Student: The target is flavin reductase.

Target sequence: MSEAFRKALRTLTYGLYVVTSRSGGELSAATVNFLTQTSFNPPLVVVALKRDSGLQRAVESSRSFAVNVLSADQKQLAADFFKPVKVEGNNINGHPFRLSRTLSLPVLEECPAWFECQVVEKVDQGDHVIYVGKVVDGELVRQADRYLVMWDTGWYYGG

Starting minibinder sequence: MKVSDVTDEEYERVVRLLLNGQLDTEEVFRKFDFEEGDKAEFAERIADRLVAAGDRDDLIGALNLLEFLAEFASEESLAKRMARALQRRIDQ

Folding the sequences together gives this model.
């Protein structure tokens, strides 16, 4: 039970995002920390999604996902997306959303920025499936002074 | 620390925080320095109170938060034990 490398891995820093997708008319969303940009030209991001989650299955099926960026004051929004998706009118988990113009994916209207991706590759080797997404649309909706990071949430050190 | 030292108020605080997605490491992992047998008992008691207090969506949210907190934790950690105890009850 030597876990020395886990202590080293816990020094990694993460943003915090709500990733959304849509498959067969059903909306999927979850709070995700395993996300970063990996290329500027073409613009690529990687995201790792928990295997067999609703979001992972939706991204696998639709080959698309959107990333909703959170400002530093939106920890509760992130917390709301640990819960199962519940769509009521124009709200998902109590938050207003619309469908994006290019890929028809849920975009949370309260978020300062969003972008959406077509999946171009995946790596399926662990408890999360890694998707490489090419960014095809997005918007900076409003200026935020700071964006939400795991370090500031109290959630980072799980044990 | 012994599980018998935990007050009802402390249980209710942890349950409320889990159901609202607000639990963090200072409120669980640093305050409750249990021996292994007491970790298991605390996890069972928390899971029972969660089931009594929350609907299925709340319980799934609490489970997802516990798993998120425990991603880098050992299998013997309090967070992992709480997640497993809750998972068993959701599966019933």

Tutor: All structures and binding outcomes here are computed estimates, and none has been measured.

Student: The first design changes binder Glu67 to Thr and Phe68 to Leu. What happens?

Tutor: Both sit in helix 4. Glu67 forms a salt bridge with target Lys50, while Phe68 lies against target Asn33, Phe82, Met150 and Trp155. The design is predicted to bind more weakly than the start, which remains the current lead. No reliable binding arrangement emerges. Giving up a charge pair and a ring together may be too costly, but their effects can't be separated.

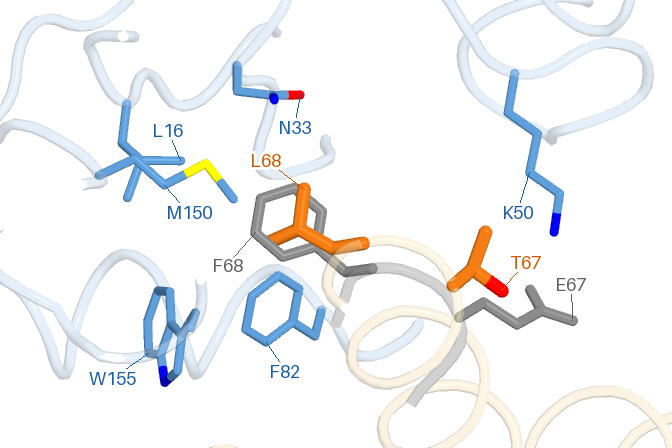
Binder Glu67 to Thr and Phe68 to Leu near target Lys50, Phe82 and Met150, with old side chains gray, new ones orange and target residues blue. Each close-up shows one of several predicted models, with close polar atoms joined by dashes; the text counts only contacts that most of the models share.

Student: What about Leu65 to Phe?

Tutor: Leu65, also in helix 4, touches target Phe82 and Trp155. The predicted effect is positive, so Phe65 enters the current lead. It keeps both partners, and its broader ring probably fits these aromatics better. Elsewhere, binder Thr25 gains a hydrogen bond to the target's Tyr156 backbone, while binder Leu23 loses its backbone hydrogen bond to target Trp155, and binder Asp57 its salt bridge to target Lys86.

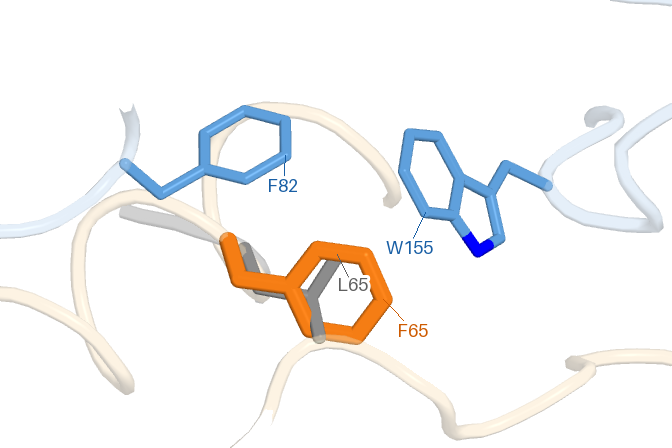
Binder Leu65 to Phe beside target Phe82 and Trp155.

Student: How does Phe68 to Leu fare with Leu78 to Ile?

Tutor: Phe68 now contacts target Asn33, Phe82 and Met150; Leu78, in helix 5, has no consistent partner. This pair is predicted to bind more weakly and is dropped. Leu68 keeps those neighbors and adds target Trp155, while Ile78 stays unengaged. Binder Glu71 reaches target Phe34, but binder Asn20 and Asp24 lose target Gln76 and Gly154, respectively. Leucine may fill the ring's space less well.

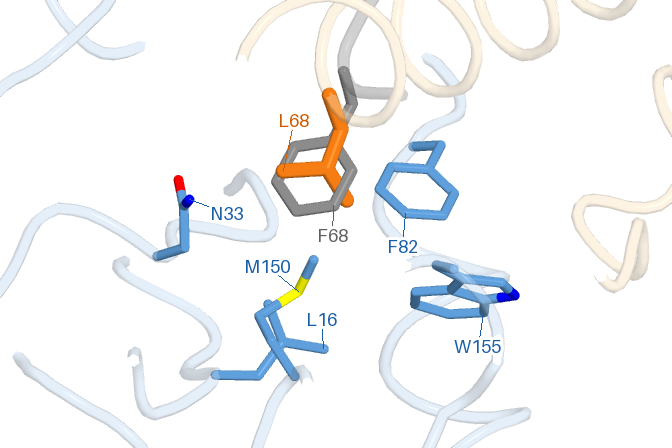
Binder Phe68 to Leu among target Asn33, Phe82, Met150 and Trp155.

Student: And Glu26 to Ile, in helix 2?

Tutor: Glu26 only grazes target Tyr156. The predicted effect is negative, so it stays. Ile26 merely brushes target Gly154 and Tyr157, and backbone hydrogen bonds to target Gln76, Gly154 and Arg10 disappear. The branched, nonpolar side chain may disturb the fit while burying little surface.

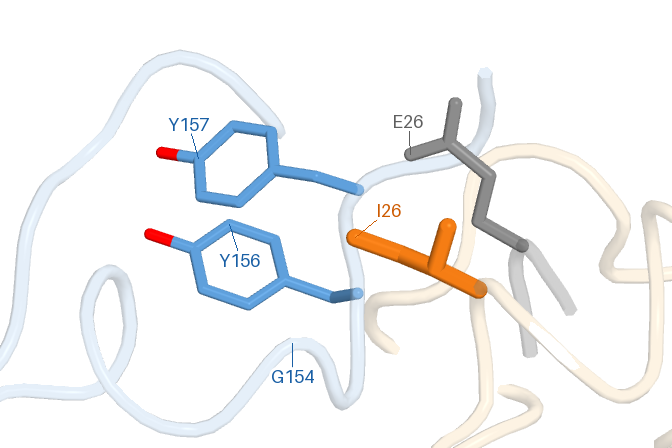
Binder Glu26 to Ile near target Gly154, Tyr156 and Tyr157.

Student: Suppose the mutations are Phe65 to Tyr and Ser77 to Pro.

Tutor: Phe65 rests on target Phe82 and Trp155, and loop residue Ser77 skims target Gly159. This design is predicted to bind more weakly, leaving the current lead in place. Tyr65 keeps both contacts and even hydrogen-bonds to Trp155, while Pro77 has no lasting contact. That doesn't readily explain the loss, though burying a hydroxyl or stiffening the loop could carry a cost.

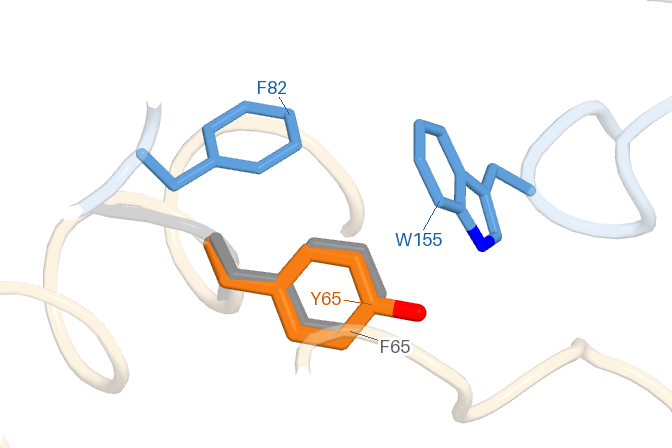
Binder Phe65 to Tyr beside target Phe82 and Trp155.

Student: What does Phe65 to Ile do alone?

Tutor: It replaces the ring touching target Phe82 and Trp155, and the predicted effect is negative. Ile65 reaches only Phe82, suggesting it is too short to span both aromatics. Phe65 stays.

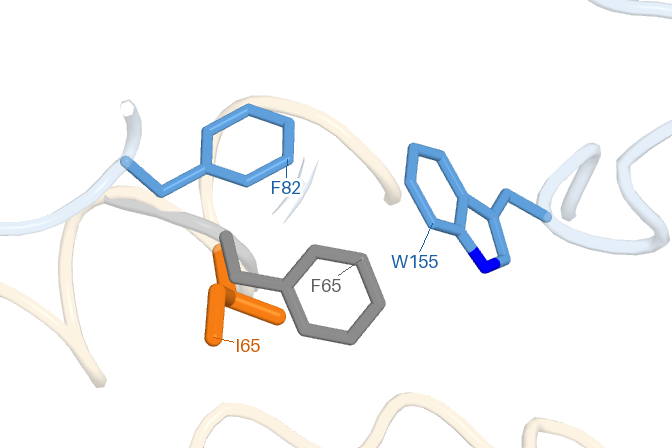
Binder Phe65 to Ile with target Phe82 and Trp155.

Student: How about Thr25 to Glu with Ser77 to Ala?

Tutor: Thr25, in helix 2, hydrogen-bonds to the backbone of target Gly154 and Tyr156; Ser77 lightly touches target Gly159. The pair is predicted to bind more weakly and isn't kept. Glu25 preserves the backbone-to-backbone bond with Gly154 but loses the Tyr156 bond, and Ala77 has no regular partner. Threonine's short hydroxyl side chain may suit that stretch better, although either mutation could be responsible.

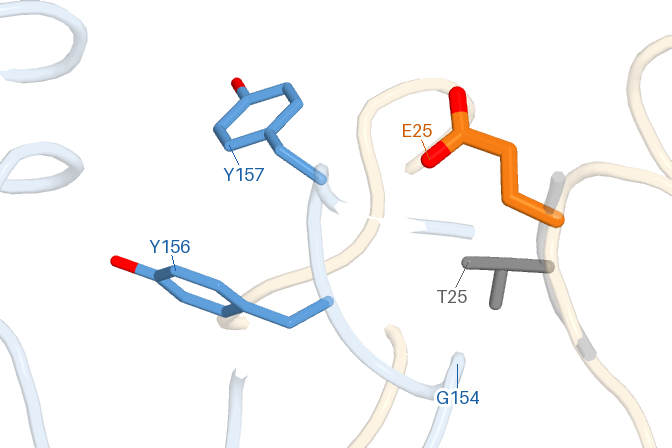
Binder Thr25 to Glu near target Gly154, Tyr156 and Tyr157.

Student: What comes of Leu69 to Glu and Ala73 to Glu?

Tutor: Leu69, in helix 4, leans on target Trp155. Ala73, in the following loop, brushes target Arg10 and Tyr157. The predicted effect is negative, so neither carries forward. Glu69 hydrogen-bonds to the target's Tyr156 backbone and Glu73 forms a salt bridge with Arg10, but binder Phe72 loses its bond to that arginine. The new polar contacts probably don't repay the loss of nonpolar cover on Trp155.

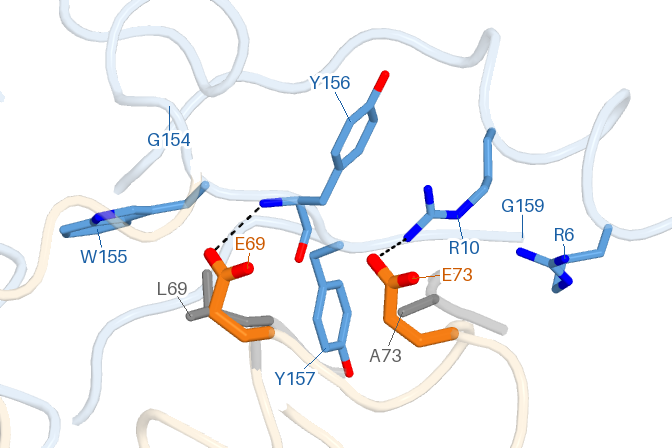
Binder Leu69 to Glu and Ala73 to Glu near target Arg10, Trp155 and Tyr156.

Student: And Phe68 to Leu by itself?

Tutor: This isolates the ring lying against target Asn33, Phe82 and Met150. The design is predicted to bind more weakly, so Phe68 remains. Leu68 holds Phe82 and Met150 but loses Asn33. Binder Glu71 picks up target Asn33 and Phe34, apparently without compensating. Leucine also fared poorly in the pair that retained Asn33, so the ring's size and shape may matter more than that particular contact.

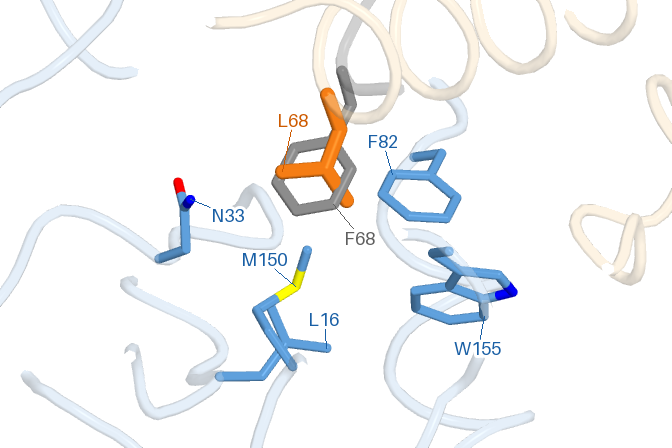
Binder Phe68 to Leu near target Asn33, Phe82 and Met150.

Student: What about Phe65 to Val?

Tutor: Phe65 spans target Phe82 and Trp155, and the predicted effect of this replacement is negative. Valine, like isoleucine, contacts only Phe82, again suggesting that short, branched side chains lack the reach. The current lead stands.

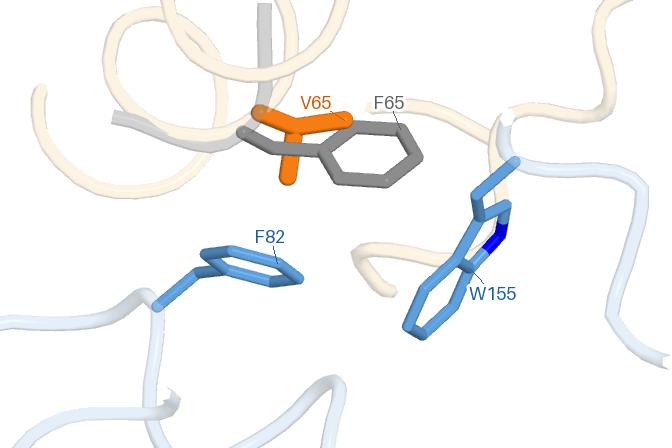
Binder Phe65 to Val beside target Phe82 and Trp155.

Student: How do Phe72 to Asn and Ala73 to Ser turn out?

Tutor: Phe72, ending helix 4, touches target Tyr14 and Phe34, and its backbone hydrogen-bonds to target Arg10. Ala73 grazes target Arg10 and Tyr157. The predicted effect is about neutral, and the current lead is retained. Asn72 keeps the backbone bond without the aromatic packing, Ser73 meets target Gly158, and other binder residues gain contacts with target Trp155 and Tyr156. Either this ring is dispensable or the gains offset its loss.

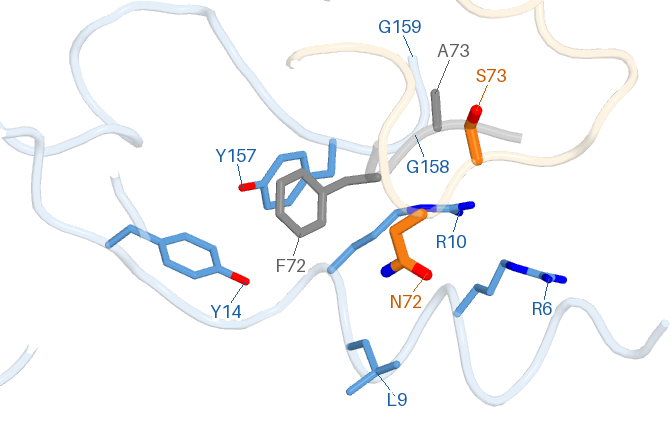
Binder Phe72 to Asn and Ala73 to Ser near target Arg10, Tyr14 and Gly158.

Student: What happens with Gly21 to Thr and Leu69 to Gln?

Tutor: Loop residue Gly21 has faint contact with target Ala79 and Trp155, and Leu69 sits against that tryptophan. This design is predicted to bind more weakly and is set aside. Thr21 hydrogen-bonds to Ala79's backbone and touches target Ala79 and Lys83, while Gln69 still meets Trp155. However, binder Asn20 loses its bond to target Gln76. Replacing glycine may strain the loop, or glutamine may be too polar for its spot.

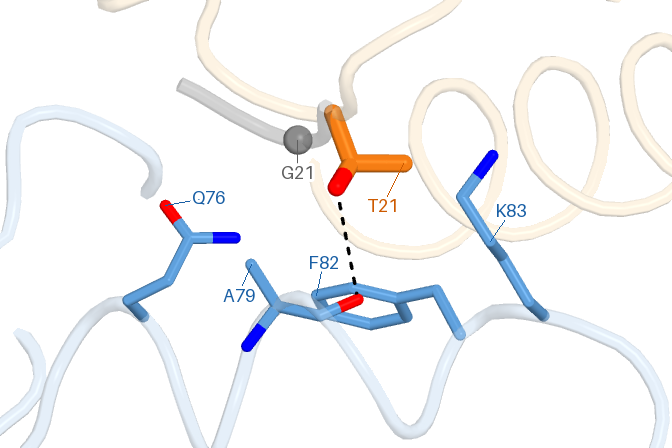
Binder Gly21 to Thr near target Gln76, Ala79 and Lys83.

Student: And Phe72 to Asn together with Leu78 to Ile?

Tutor: Phe72 has its target partners Arg10, Tyr14 and Phe34, while Leu78 has no stable one. The design is predicted to bind about as tightly as the current lead, which stays. Asn72 retains the Arg10 bond and packs against target Tyr157 instead; Ile78 just reaches target Gly159. This strengthens the inference that position 72 needs no ring.

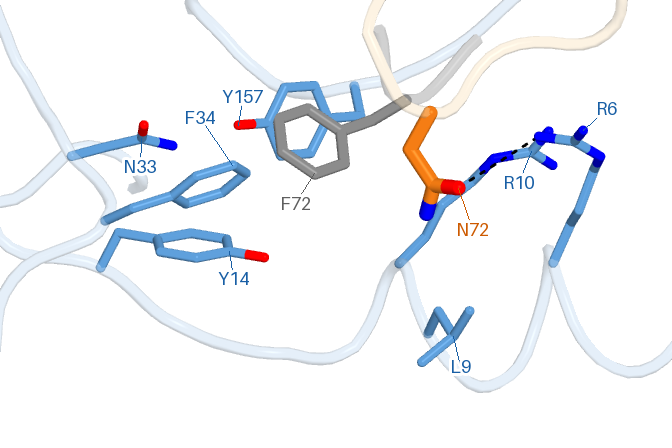
Binder Phe72 to Asn among target Arg10, Tyr14, Phe34 and Tyr157.

Student: What about Asp24 to Lys and Ser77 to Lys?

Tutor: Both are loop residues, with Asp24 against target Gly154 and Ser77 skimming target Gly159. The predicted effect is strongly negative, and both mutations are discarded. The binder can't be placed with confidence, so there are no new contacts to interpret. Added positive charge might be repelled by this lysine-rich target surface.

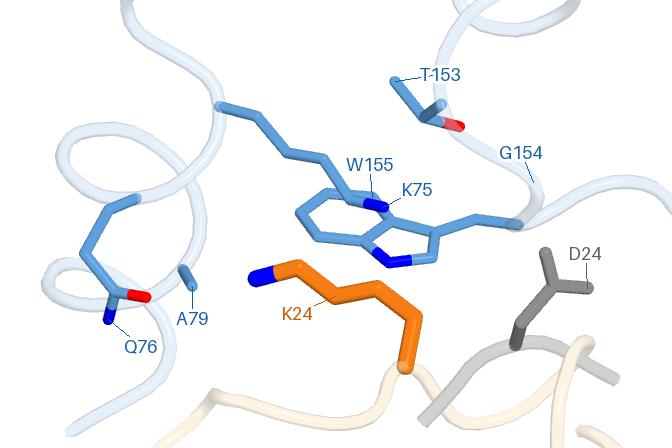
Binder Asp24 to Lys, overlaid on the earlier design's pose, near target Lys75, Gln76 and Gly154.

Student: How does Phe72 to Leu fare with Ala73 to Asn?

Tutor: Again, Phe72 engages target Arg10, Tyr14 and Phe34, and Ala73 brushes target Arg10 and Tyr157. This design is predicted to bind more tightly and becomes the current lead. Leu72 keeps only Tyr14, but Asn73 hydrogen-bonds to the backbone of target Tyr156 and Gly158 and nestles against the latter. Binder Leu23 regains its bond to target Trp155, binder Thr25 switches its bond from Tyr156 to Tyr157, and binder Arg30 also meets Tyr157. Asparagine's amide plausibly helps secure the target's tail, though neither mutation can be credited alone.

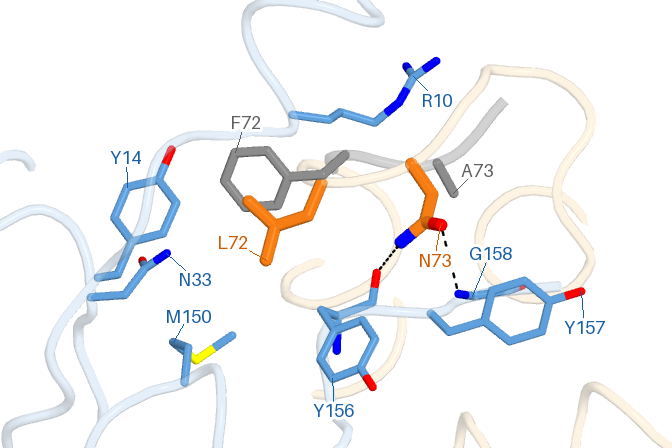
Binder Phe72 to Leu and Ala73 to Asn near target Tyr14, Tyr156 and Gly158.

Student: And Glu9 to Ala with Glu10 to Asp?

Tutor: Both lie in helix 1, with no persistent target contact. The predicted effect is positive, so both join the current lead. The new residues don't engage the target either. Binder Leu23 now settles against target Ala79, Phe82 and Trp155, while binder Thr25 loses its bond to target Tyr157 and binder Leu72 leaves target Tyr14. An indirect shift in fit is possible, but the contacts don't reveal its cause.

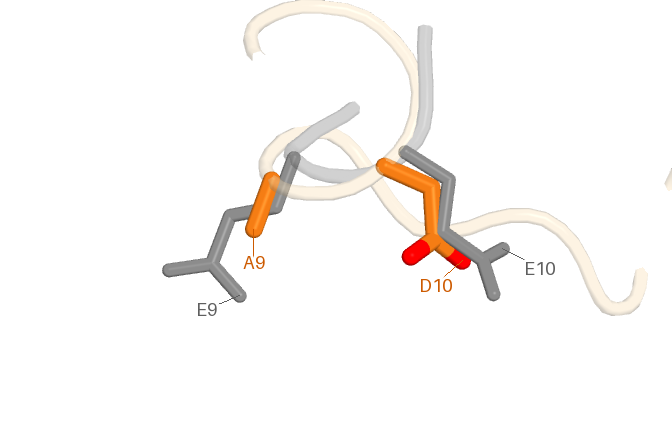
Binder Glu9 to Ala and Glu10 to Asp, with no target residue near enough to show.

Student: Which design is best overall?

Tutor: That one, which combines Glu9 to Ala, Glu10 to Asp, Leu65 to Phe, Phe72 to Leu and Ala73 to Asn. It is predicted to bind far more tightly than the start, with a confidently modelled interface.

Final sequence: MKVSDVTDADYERVVRLLLNGQLDTEEVFRKFDFEEGDKAEFAERIADRLVAAGDRDDLIGALNFLEFLAELNSEESLAKRMARALQRRIDQ

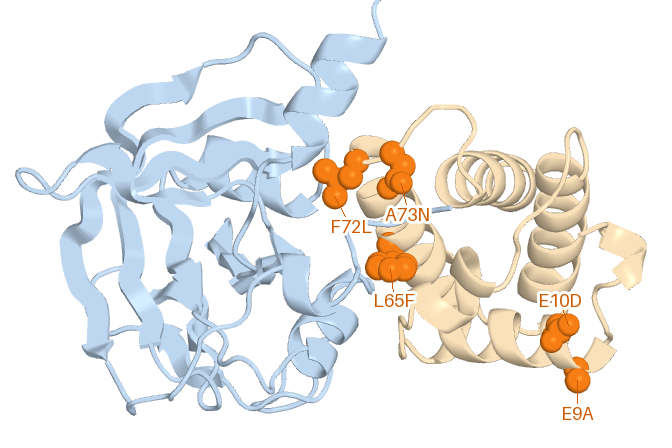
The whole final complex, with the target pale blue, the binder pale orange and side chains that differ from the start as orange spheres.

Student: So what does this target want from a binder?

Tutor: The predictions favor a nonpolar core against target Phe82, Met150 and Trp155. Phenylalanine does best of the residues tried at binder positions 65 and 68, supported by Leu23 and Leu69. Position 72 appears more tolerant.

They also favor small polar side chains that hydrogen-bond to the backbone of the target's tail, from Gly154 to Gly158, as binder Thr25 and Asn73 do. Binder Asn64 similarly bonds to the backbone of target Phe82. Around this core, acidic binder residues Asp57, Asp58 and Glu67 pair with target Lys86, Lys83 and Lys50, respectively.

The predictions disfavor short, branched residues at binder position 65, leucine at 68 and isoleucine at 26. With less certainty, because the mutations came in pairs, they also argue against tyrosine at 65, glutamate at 25, polar residues at 69, and lysines at 24 and 77. Extra hydrogen bonds or salt bridges seem a poor trade when they compromise the nonpolar core.